Replacements in an antibody Fv modelled against oxalate decarboxylase OxdC

The Fv covered a surface of the bacterial enzyme OxdC made up of a histidine-rich loop, neighbouring strands and turns, and a short, charged helix near the end of the sequence shown. All structures and binding outcomes here are computer predictions, and none was measured.

Target sequence: MFVYNKDVELSDLGGGVSRKILAYSDNIMSCEVYFETGAIGALHHHPHEQLTYVLSGSFEFTIGDEKKIVNQGDVLYKQPNVEHGCVCLEKGVLLDNFTPMRRDFIE

Starting Fv: VH: QVQLQQSGAELVKPGASVKISCKASGYYFTSYPINWVKQRPGKGLEWIGQIYPLDGYTNYNGKFKGKATLTADKSSSTAYMQFSSLTSEDSAVYFCARENLDFGPKFDYWGQGTTLTVSS VL: DIQMTQTTSSLSASLGDRVSISCRASQDIFNYLNWYQQKPDGTVKLLIHYASRLQSGVPSRFSGSGFGTDYSLTITNLEQEDIATYFCQQILNSPYTFGAGTKLEIK

This is the structural model for those sequences.
């Protein structure tokens, strides 16, 4: 399966955050999440294991008890049910990968 | 269409236990947390806790730790809340609600409520 | 815990009026605020999420606004079916706390 980024719908999630749902199966999902400067990913948790790759920009991430600044090229691992959230410091894009897929994103 | 159907009203004595059910339909039950909310007459709403049916993970308001127990049965798409050691302060309407996680929790669909009366 | 304050416990208005219901958080909640309507029969439904986003199926005469600690729900063209109690809820941090509610009556 080929998914061409230019053909993927950008969904406005509000608060300076938008998302493209790229490719997925029952076991894995990739999304791009676009943040304006100052936009917030609220603290939350879910059973889905998650890798986040910083494609561009700068973010302050909270993962469990740790808070760190990450930049383009950095990768974050979020184990099942860990509290996590972020603040966008410089306008950027995150590549989020979930296992299993976030079925709630597609209803 | 998303629907949460709760079990009927309960009248119980102090010190008893009760288990309230919340049967989900019209969506993928394991993909969304179920939250439980208490409403006493003339009082506001109190969040009790949540369960994520996918893996059974629970998170409780500290006020209700040890009082409420949340479980989920994936095969019947039903969430449960069990109370123990009931007192008159537990008399309330209890709601289940489905949680959507985008931009933090929002409770986008609610059950009809279950009235619990604790009376001697 | 984040405290949510709705100082007005009840409000009387006439059909066709414009009303606003206030909600204040004890700290900045970054627009992670929901509004719920509870009808007299006890049924509850989500109206507004993320401070200002209208939930699907909710009439456009409902709107939300605010930022930081101060938020409001506005109802224009008040209708008989709008008789209800309105609750705000913060969703930034667990425990997810609610305001005490504002009861709207038609005089």
């Amino acid at each position: 399966m080929f998914v061409y980024n230019k053909d993927v719908e950008l969904s406005d999630l509000g608060g300076g955050v938008s998302r493209k749902i790229l490719a997925y199966s029952d076991n894995i999902m990739s999304c791009e999440v676009y943040f304006e400067t100052g936009a917030i990913g609220a603290l939350h948790h879910h059973p889905h294991e998650q890798l986040t790759y910083v494609l561009s920009g700068s973010f302050e991430f909270t993962i469990g008890d740790e808070k760190k600044i990450v930049n383009q090229g950095d990768v974050l691992y979020k184990q099942p049910n860990v509290e996590h959230g972020c603040v966008c410091l410089e306008k950027g894009v995150l590549l989020d990968n979930f296992t299993p897929m976030r079925r709630d994103f597609i209803e | 269409q998303v629907q949460l159907q709760q079990s009927g009203a309960e009248l119980v004595k102090p010190g008893a236990s009760v288990k309230i059910s919340c049967k989900a339909s019209g969506y993928y039950f394991t993909s969304y947390p179920i939250n439980w909310v208490k409403q006493r007459p003339g009082k506001g709403l109190e969040w009790i806790g949540q369960i994520y049916p996918l893996d059974g993970y629970t998170n409780y308001n500290g006020k209700f730790k040890g009082k409420a127990t949340l479980t989920a049965d994936k095969s019947s798409s039903t969430a449960y809340m069990q109370f123990s050691s009931l007192t008159s302060e537990d008399s309330a309407v209890y709601f289940c609600a489905r949680e959507n996680l985008d931009f933090g929790p929002k409770f986008d669909y609610w059950g009809q409520g279950t009235t619990l009366t604790v009376s001697s | 815990d984040i405290q949510m304050t709705q100082t007005t416990s009840s409000l009387s208005a006439s059909l066709g009026d414009r009303v606003s219901i206030s909600c204040r958080a004890s700290q900045d909640i970054f627009n992670y605020l929901n509004w719920y309507q509870q009808k007299p029969d006890g049924t509850v439904k989500l109206l507004i999420h993320y401070a200002s986003r209208l939930q699907s199926g909710v009439p456009s005469r409902f709107s939300g606004s605010g930022f930081g600690t101060d938020y409001s729900l506005t109802i224009t063209n008040l209708e008989q079916e709008d008789i209800a109690t309105y609750f705000c809820q913060q969703i930034l941090n667990s425990p997810y706390t609610f305001g005490a509610g504002t009861k709207l009556e038609i005089k």

Heavy- and light-chain residues carry the prefixes H: and L:, and unprefixed residues belong to the target. Numbering is sequential along each chain and follows no antibody scheme. Each mutant was made from, and compared with, the best design so far, called the baseline.

Mutant 1. In CDR-H2, H:tyrosine 52, which lay against His46, Pro47 and His48, was changed to histidine. Computed binding went up, and the mutant became the baseline. H:His52 retained only Pro47. A smaller ring may fit this loop more comfortably, although the contacts alone did not explain the gain.

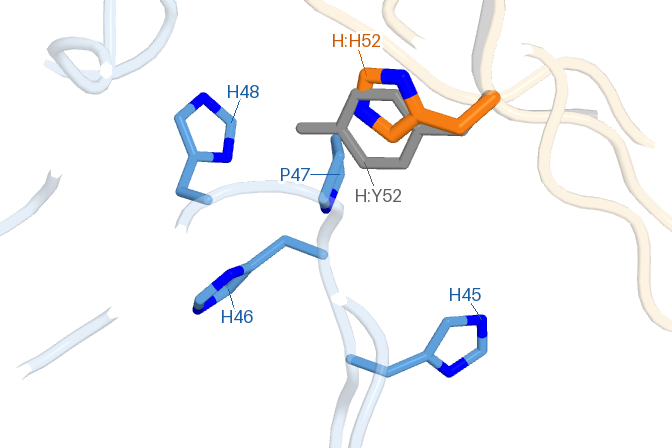
H:tyrosine 52 to histidine beside His45, His46, Pro47 and His48, with the old side chain gray, the new one orange and target residues blue. Here and below, any dashes link polar atoms that lie close in one sampled model; some don't hold up in repeat predictions, and the text doesn't count them.

Mutant 2. The replacements were H:tyrosine 28 to asparagine, H:histidine 52 to methionine, H:tyrosine 57 to glutamine and H:proline 105 to methionine. H:Tyr28 had touched Arg103 and Glu107, H:His52 Pro47, and H:Tyr57 His45 and Asn81, while H:Pro105 grazed Ala42. The calculation strongly disfavored the set, which was discarded. No reliable complex emerged. Removing several rings at once may have cost too much packing.

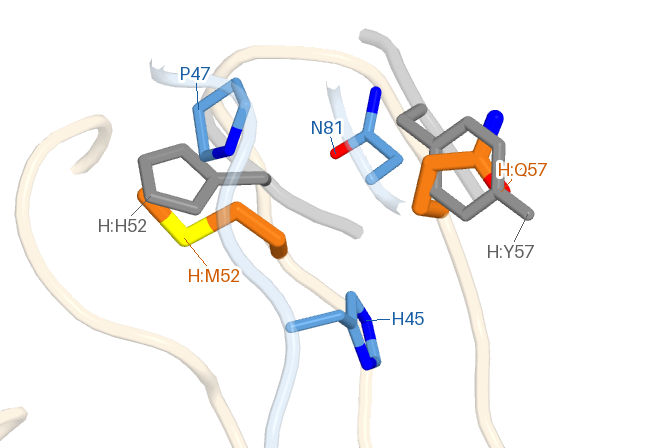
H:tyrosine 57 to glutamine and H:histidine 52 to methionine, with His45, Pro47 and Asn81.

Mutant 3. H:aspartate 55 to asparagine was combined with H:aspartate 102 to glutamine and H:glycine 104 to arginine. H:Asp55 had touched Pro47 and hydrogen-bonded to Asn81, H:Asp102 had paired with Arg19 and rested on Phe105, and H:Gly104 had no stable contact. Predicted binding was much weaker, and the baseline stood. The Fv could not be placed with confidence. Glutamine cannot form a salt bridge, and an added arginine might repel Arg19, but the effects were not separable.

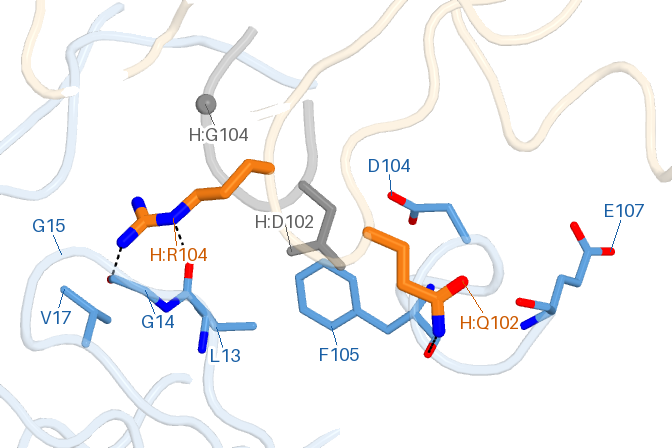
H:aspartate 102 to glutamine and H:glycine 104 to arginine, near Leu13, Val17, Asp104 and Phe105.

Mutant 4. H:aspartate 55 was changed to isoleucine, H:tyrosine 57 to histidine and L:tyrosine 32 to aspartate. The heavy-chain pair had covered His45, Pro47 and Asn81; L:Tyr32 had lain on Ile40 and Ala42, hydrogen-bonding to the latter's backbone. A large predicted loss followed, and nothing was kept. The binding mode was unresolved. Isoleucine's side chain cannot hydrogen-bond to Asn81, and aspartate probably suits the nonpolar Ile40 patch poorly.

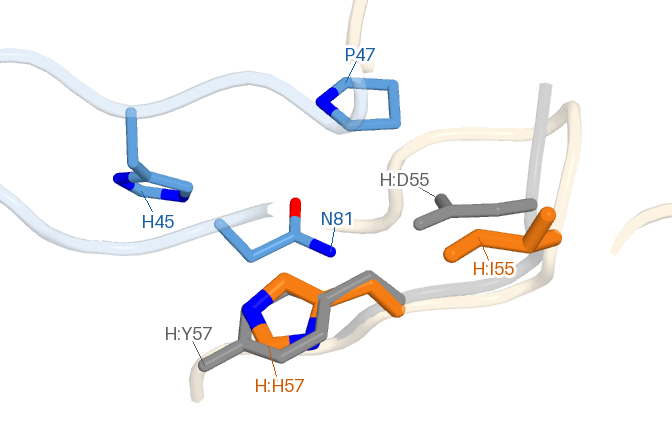
H:aspartate 55 to isoleucine and H:tyrosine 57 to histidine, overlaid on the baseline pose with His45, Pro47 and Asn81.

Mutant 5. In CDR-L2, L:tyrosine 50, without a persistent contact in this baseline, was changed to histidine. Computed binding was essentially unchanged, so tyrosine stayed. The histidine brushed Gly14 and Gly15, while L:Tyr32 lost its bond to Ala42 and L:Arg53 its contact with Gly14. The position appeared to contribute little.

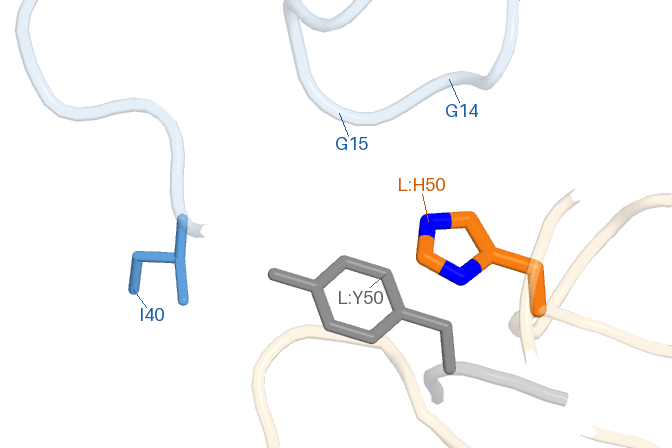
L:tyrosine 50 to histidine, with Gly14, Gly15 and Ile40.

Mutant 6. H:tyrosine 28 to threonine, H:aspartate 55 to asparagine and L:tyrosine 32 to phenylalanine were made together. The old residues had met Arg103 and Glu107, Pro47 and Asn81, and Ile40 and Ala42, respectively. The combination was predicted to impair binding severely and was dropped. No trustworthy pose was obtained. As in mutants 3 and 4, H:Asp55 had been removed, which made it a plausible common cause.

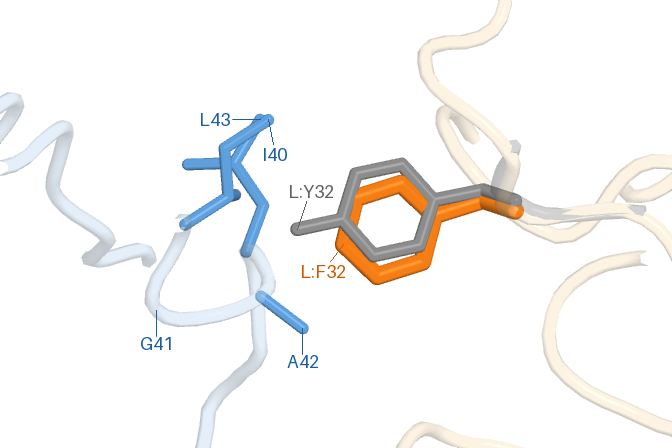
L:tyrosine 32 to phenylalanine, overlaid on the baseline pose with Ile40, Gly41, Ala42 and Leu43.

Mutant 7. The replacements were H:leucine 54 to tyrosine, H:leucine 101 to methionine, L:tyrosine 32 to phenylalanine and L:serine 94 to arginine. H:Leu54 had touched Pro47 and His48, H:Leu101 had skimmed His44, His45 and Arg102, L:Tyr32 had covered Ile40 and Ala42, and L:Ser94 had no regular partner. Predicted binding was stronger, and all four were carried forward. H:Tyr54 lay against Pro47 and Pro100, L:Arg94 formed a salt bridge with Glu83, and H:Met101 remained marginal. L:Phe32 kept the packing without the hydrogen bond. Elsewhere, H:Asn59 took over from H:Gln50 in bonding to His45, and L:Arg53 bonded to the Asp12 backbone. The charge pair and ring–proline packing were likely contributors, though neither was tested alone.

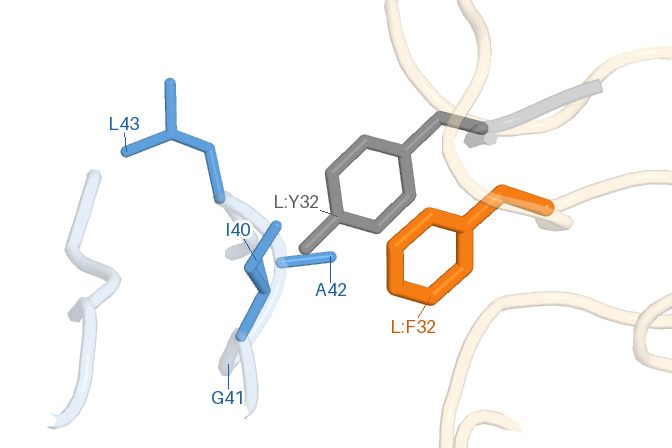
L:tyrosine 32 to phenylalanine, with Ile40, Gly41, Ala42 and Leu43.

Mutant 8. H:tyrosine 28, against Arg103, was changed to threonine; H:glycine 104, with no lasting contact, to aspartate; and L:phenylalanine 30, on Ile40, to histidine. The calculation favored this mutant, making it the baseline. H:Thr28 still touched Arg103 and added a hydrogen bond to Glu107. L:His30 kept Ile40, H:Asp104 found no partner, and L:Arg53 gained a bond to the Leu13 backbone. A short hydroxyl side chain may suit the charged end of the target, in which case its companions better explain the result of mutant 6.

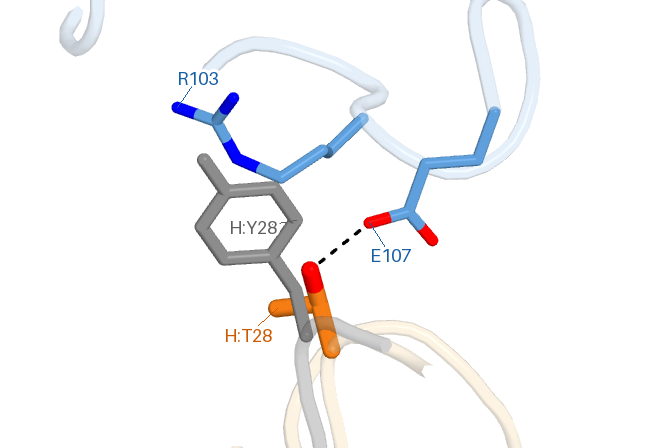
H:tyrosine 28 to threonine, with Arg103 and Glu107.

Mutant 9. H:tyrosine 32 to phenylalanine was combined with L:leucine 92 to phenylalanine and L:tyrosine 96 to tryptophan. H:Tyr32 had lain against Asp104 and Glu107, hydrogen-bonding to the latter; L:Leu92 had grazed Leu43, and L:Tyr96 had no consistent contact. The result was a predicted gain, and all three were retained. H:Phe32 kept its packing without the bond, and neither new CDR-L3 ring engaged the target steadily. L:Phe32 gained packing on Ile40, while L:Arg53 released Leu13. These contacts offered no clear explanation, though the larger rings might have braced the loops.

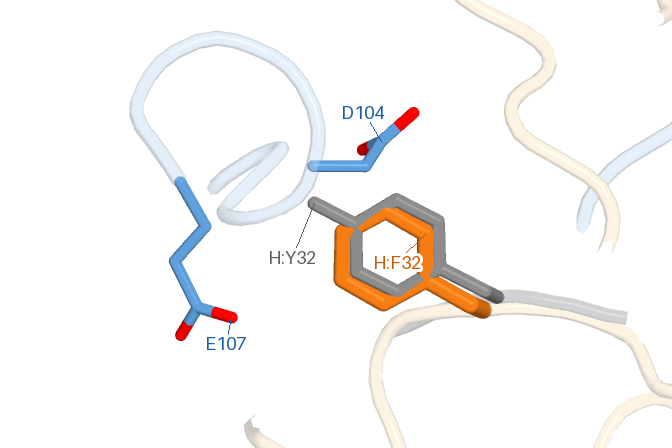
H:tyrosine 32 to phenylalanine, with Asp104 and Glu107.

Mutant 10. H:tyrosine 57 was changed to threonine, L:phenylalanine 32 to tyrosine and L:arginine 53 to glutamine. The old residues had engaged His45 and Asn81, Ile40 and Ala42, and the Asp12 backbone, respectively. Computed binding went down, and the baseline was kept. H:Thr57 hydrogen-bonded to Asn81 but no longer covered His45, L:Tyr32 held only Ala42, and L:Gln53 made no stable contact. The shorter side chains probably lacked the necessary reach.

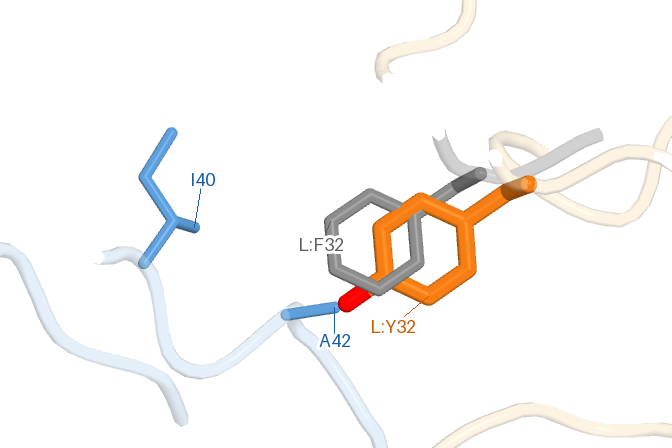
L:phenylalanine 32 to tyrosine, with Ile40 and Ala42.

Mutant 11. The replacements were H:phenylalanine 32 to lysine, H:tyrosine 57 to phenylalanine, L:tyrosine 50 to threonine and L:arginine 53 to proline. In that order, the old residues had touched Asp104 and Glu107, His45 and Asn81, Gly14 and Gly15, and the Asp12 backbone. Predicted binding was weaker, so none was adopted. H:Lys32 stayed on Asp104 and formed a salt bridge with Glu107, and H:Phe57 preserved the tyrosine's contacts. However, both CDR-L2 positions disengaged, H:Thr28 lost its backbone bond to Glu107, and H:Phe103 left Gly14. These losses apparently outweighed an exposed charge pair.

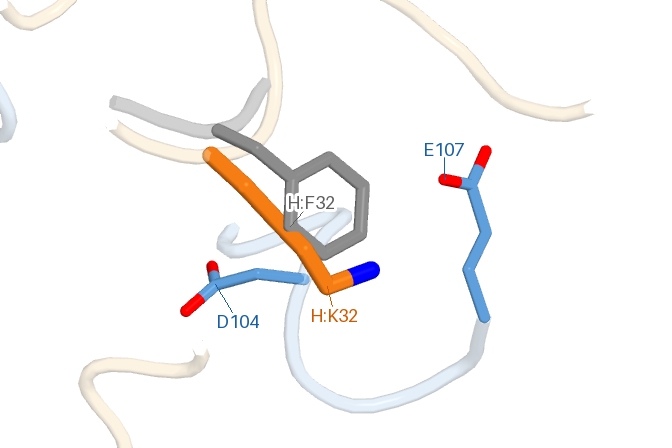
H:phenylalanine 32 to lysine, with Asp104 and Glu107.

Mutant 12. H:serine 31 to arginine, H:histidine 52 to leucine, H:tyrosine 57 to phenylalanine and H:aspartate 102 to serine were combined. H:Ser31 had brushed Arg103 and Asp104, H:His52 and H:Tyr57 had covered Pro47, His45 and Asn81, and H:Asp102 had engaged Arg19 and Phe105. Computed binding fell sharply, and the mutant was set aside. Its placement was uncertain. Loss of the Arg19 salt bridge, shared with mutant 3, was one possible cause, and loss of the ring on Pro47, shared with mutant 2, was another.

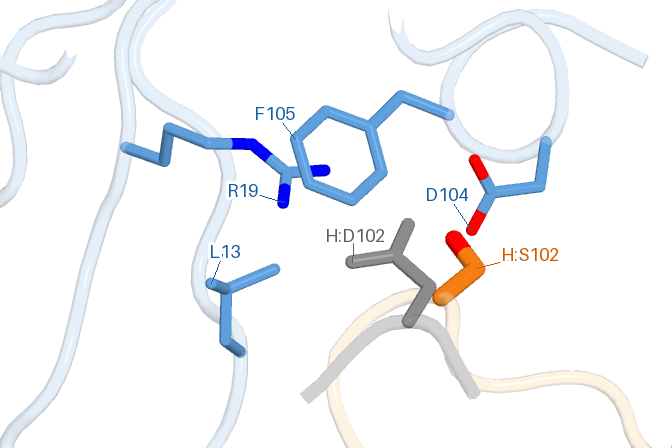
H:aspartate 102 to serine, overlaid on the baseline pose with Leu13, Arg19, Asp104 and Phe105.

Mutant 13. H:tyrosine 57, on His45 and Asn81, was changed to tryptophan; L:tyrosine 50, on Gly14 and Gly15, to arginine; and L:asparagine 93, just reaching Leu43, to glycine. The calculation was indifferent, and the baseline remained. H:Trp57 kept the same partners, L:Arg50 skimmed the glycines and Ile40, and L:Gly93 had no steady contact. H:Phe103 exchanged Gly14 for Val33, Phe35 and Gly41. Position H:57 seemed to accommodate a larger ring.

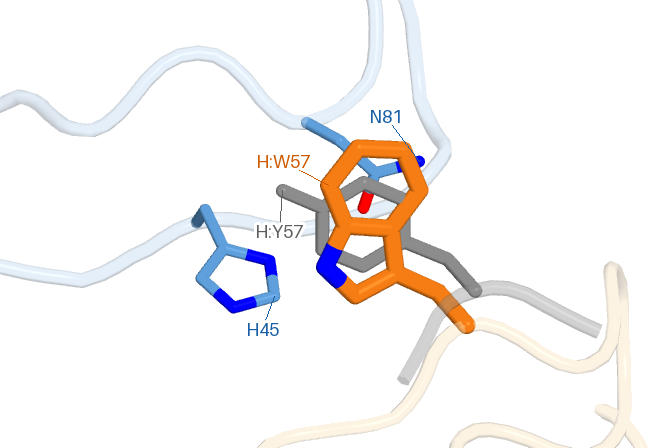
H:tyrosine 57 to tryptophan, with His45 and Asn81.

Mutant 14. H:phenylalanine 32, against Asp104 and Glu107, was returned to tyrosine. Predicted binding held level, and phenylalanine was kept. The hydroxyl bonded to Glu107 again, while H:Thr28 lost its backbone bond to that residue, perhaps an even trade. This suggested that the predicted gain of mutant 9 came from its light-chain replacements.

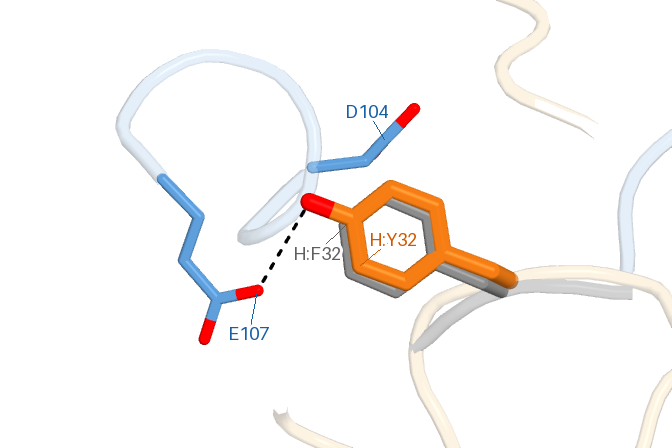
H:phenylalanine 32 to tyrosine, with Asp104 and Glu107.

Mutant 15. H:tyrosine 54 was changed to histidine, H:aspartate 55 to asparagine and H:phenylalanine 103 to proline. They had contacted, respectively, Pro47 and Pro100; Asn81; and Leu13, Gly14 and Val17. The set was heavily disfavored by the calculation and was not kept. No dependable pose was found. Besides the removal of H:Asp55, proline would be expected to give up nonpolar packing and constrain CDR-H3.

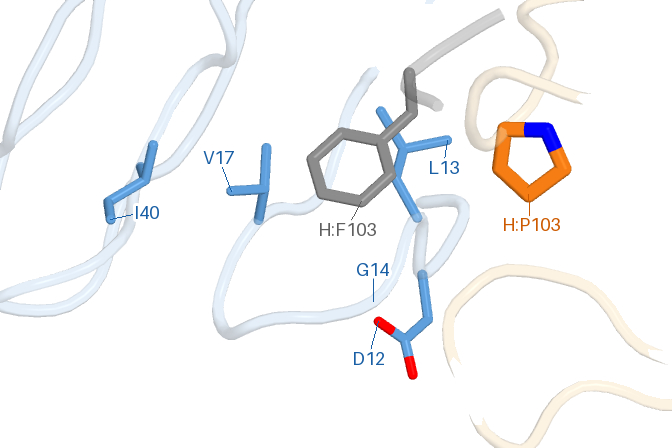
H:phenylalanine 103 to proline, overlaid on the baseline pose with Asp12, Leu13, Gly14, Val17 and Ile40.

The best design was mutant 9, which also carried the replacements of mutants 1, 7 and 8. Its interface was modelled with confidence, and its predicted binding was far stronger than that of the starting Fv.

Final Fv: VH: QVQLQQSGAELVKPGASVKISCKASGYTFTSFPINWVKQRPGKGLEWIGQIHPYDGYTNYNGKFKGKATLTADKSSSTAYMQFSSLTSEDSAVYFCARENMDFDPKFDYWGQGTTLTVSS VL: DIQMTQTTSSLSASLGDRVSISCRASQDIHNFLNWYQQKPDGTVKLLIHYASRLQSGVPSRFSGSGFGTDYSLTITNLEQEDIATYFCQQIFNRPWTFGAGTKLEIK

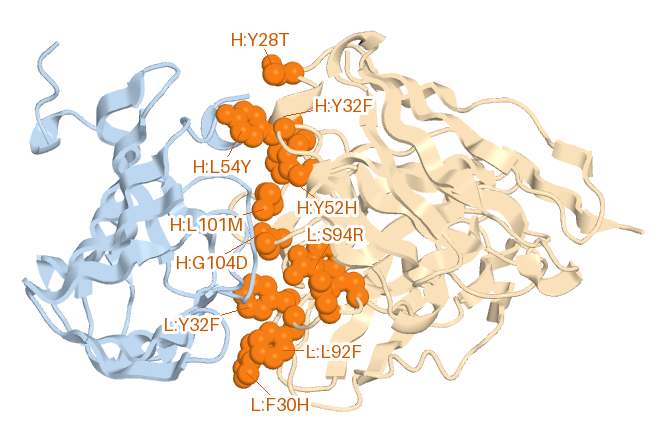
The final complex, with the target pale blue, the binder pale orange and side chains differing from the start as orange spheres.

Overall, the predictions favored rings along the histidine-rich loop: histidine at H:52 on Pro47, tyrosine at H:54 on Pro47 and Pro100, and tyrosine or tryptophan at H:57 over His45 and Asn81. Further packing came from H:Phe103 on Leu13 and Val17, L:Phe32 and L:His30 at Ile40, and phenylalanine or tyrosine at H:32. The favored polar pairings were H:Asp55 with Asn81, H:Asp102 with Arg19, L:Arg94 with Glu83, L:Arg53 with the Asp12 backbone, H:Thr28 with Glu107, and H:Gln50 and H:Asn59 with His45. Large rings at L:92 and L:96 were favored together despite lacking steady target contact, and L:50 was comparatively permissive.

The predictions argued most strongly against replacing H:Asp55 or H:Asp102, even with an amide. They also disfavored mutants lacking a ring at H:52 or H:57, or arginine at L:53. Each of these cautions rested on combined replacements, so the individual costs remained unknown.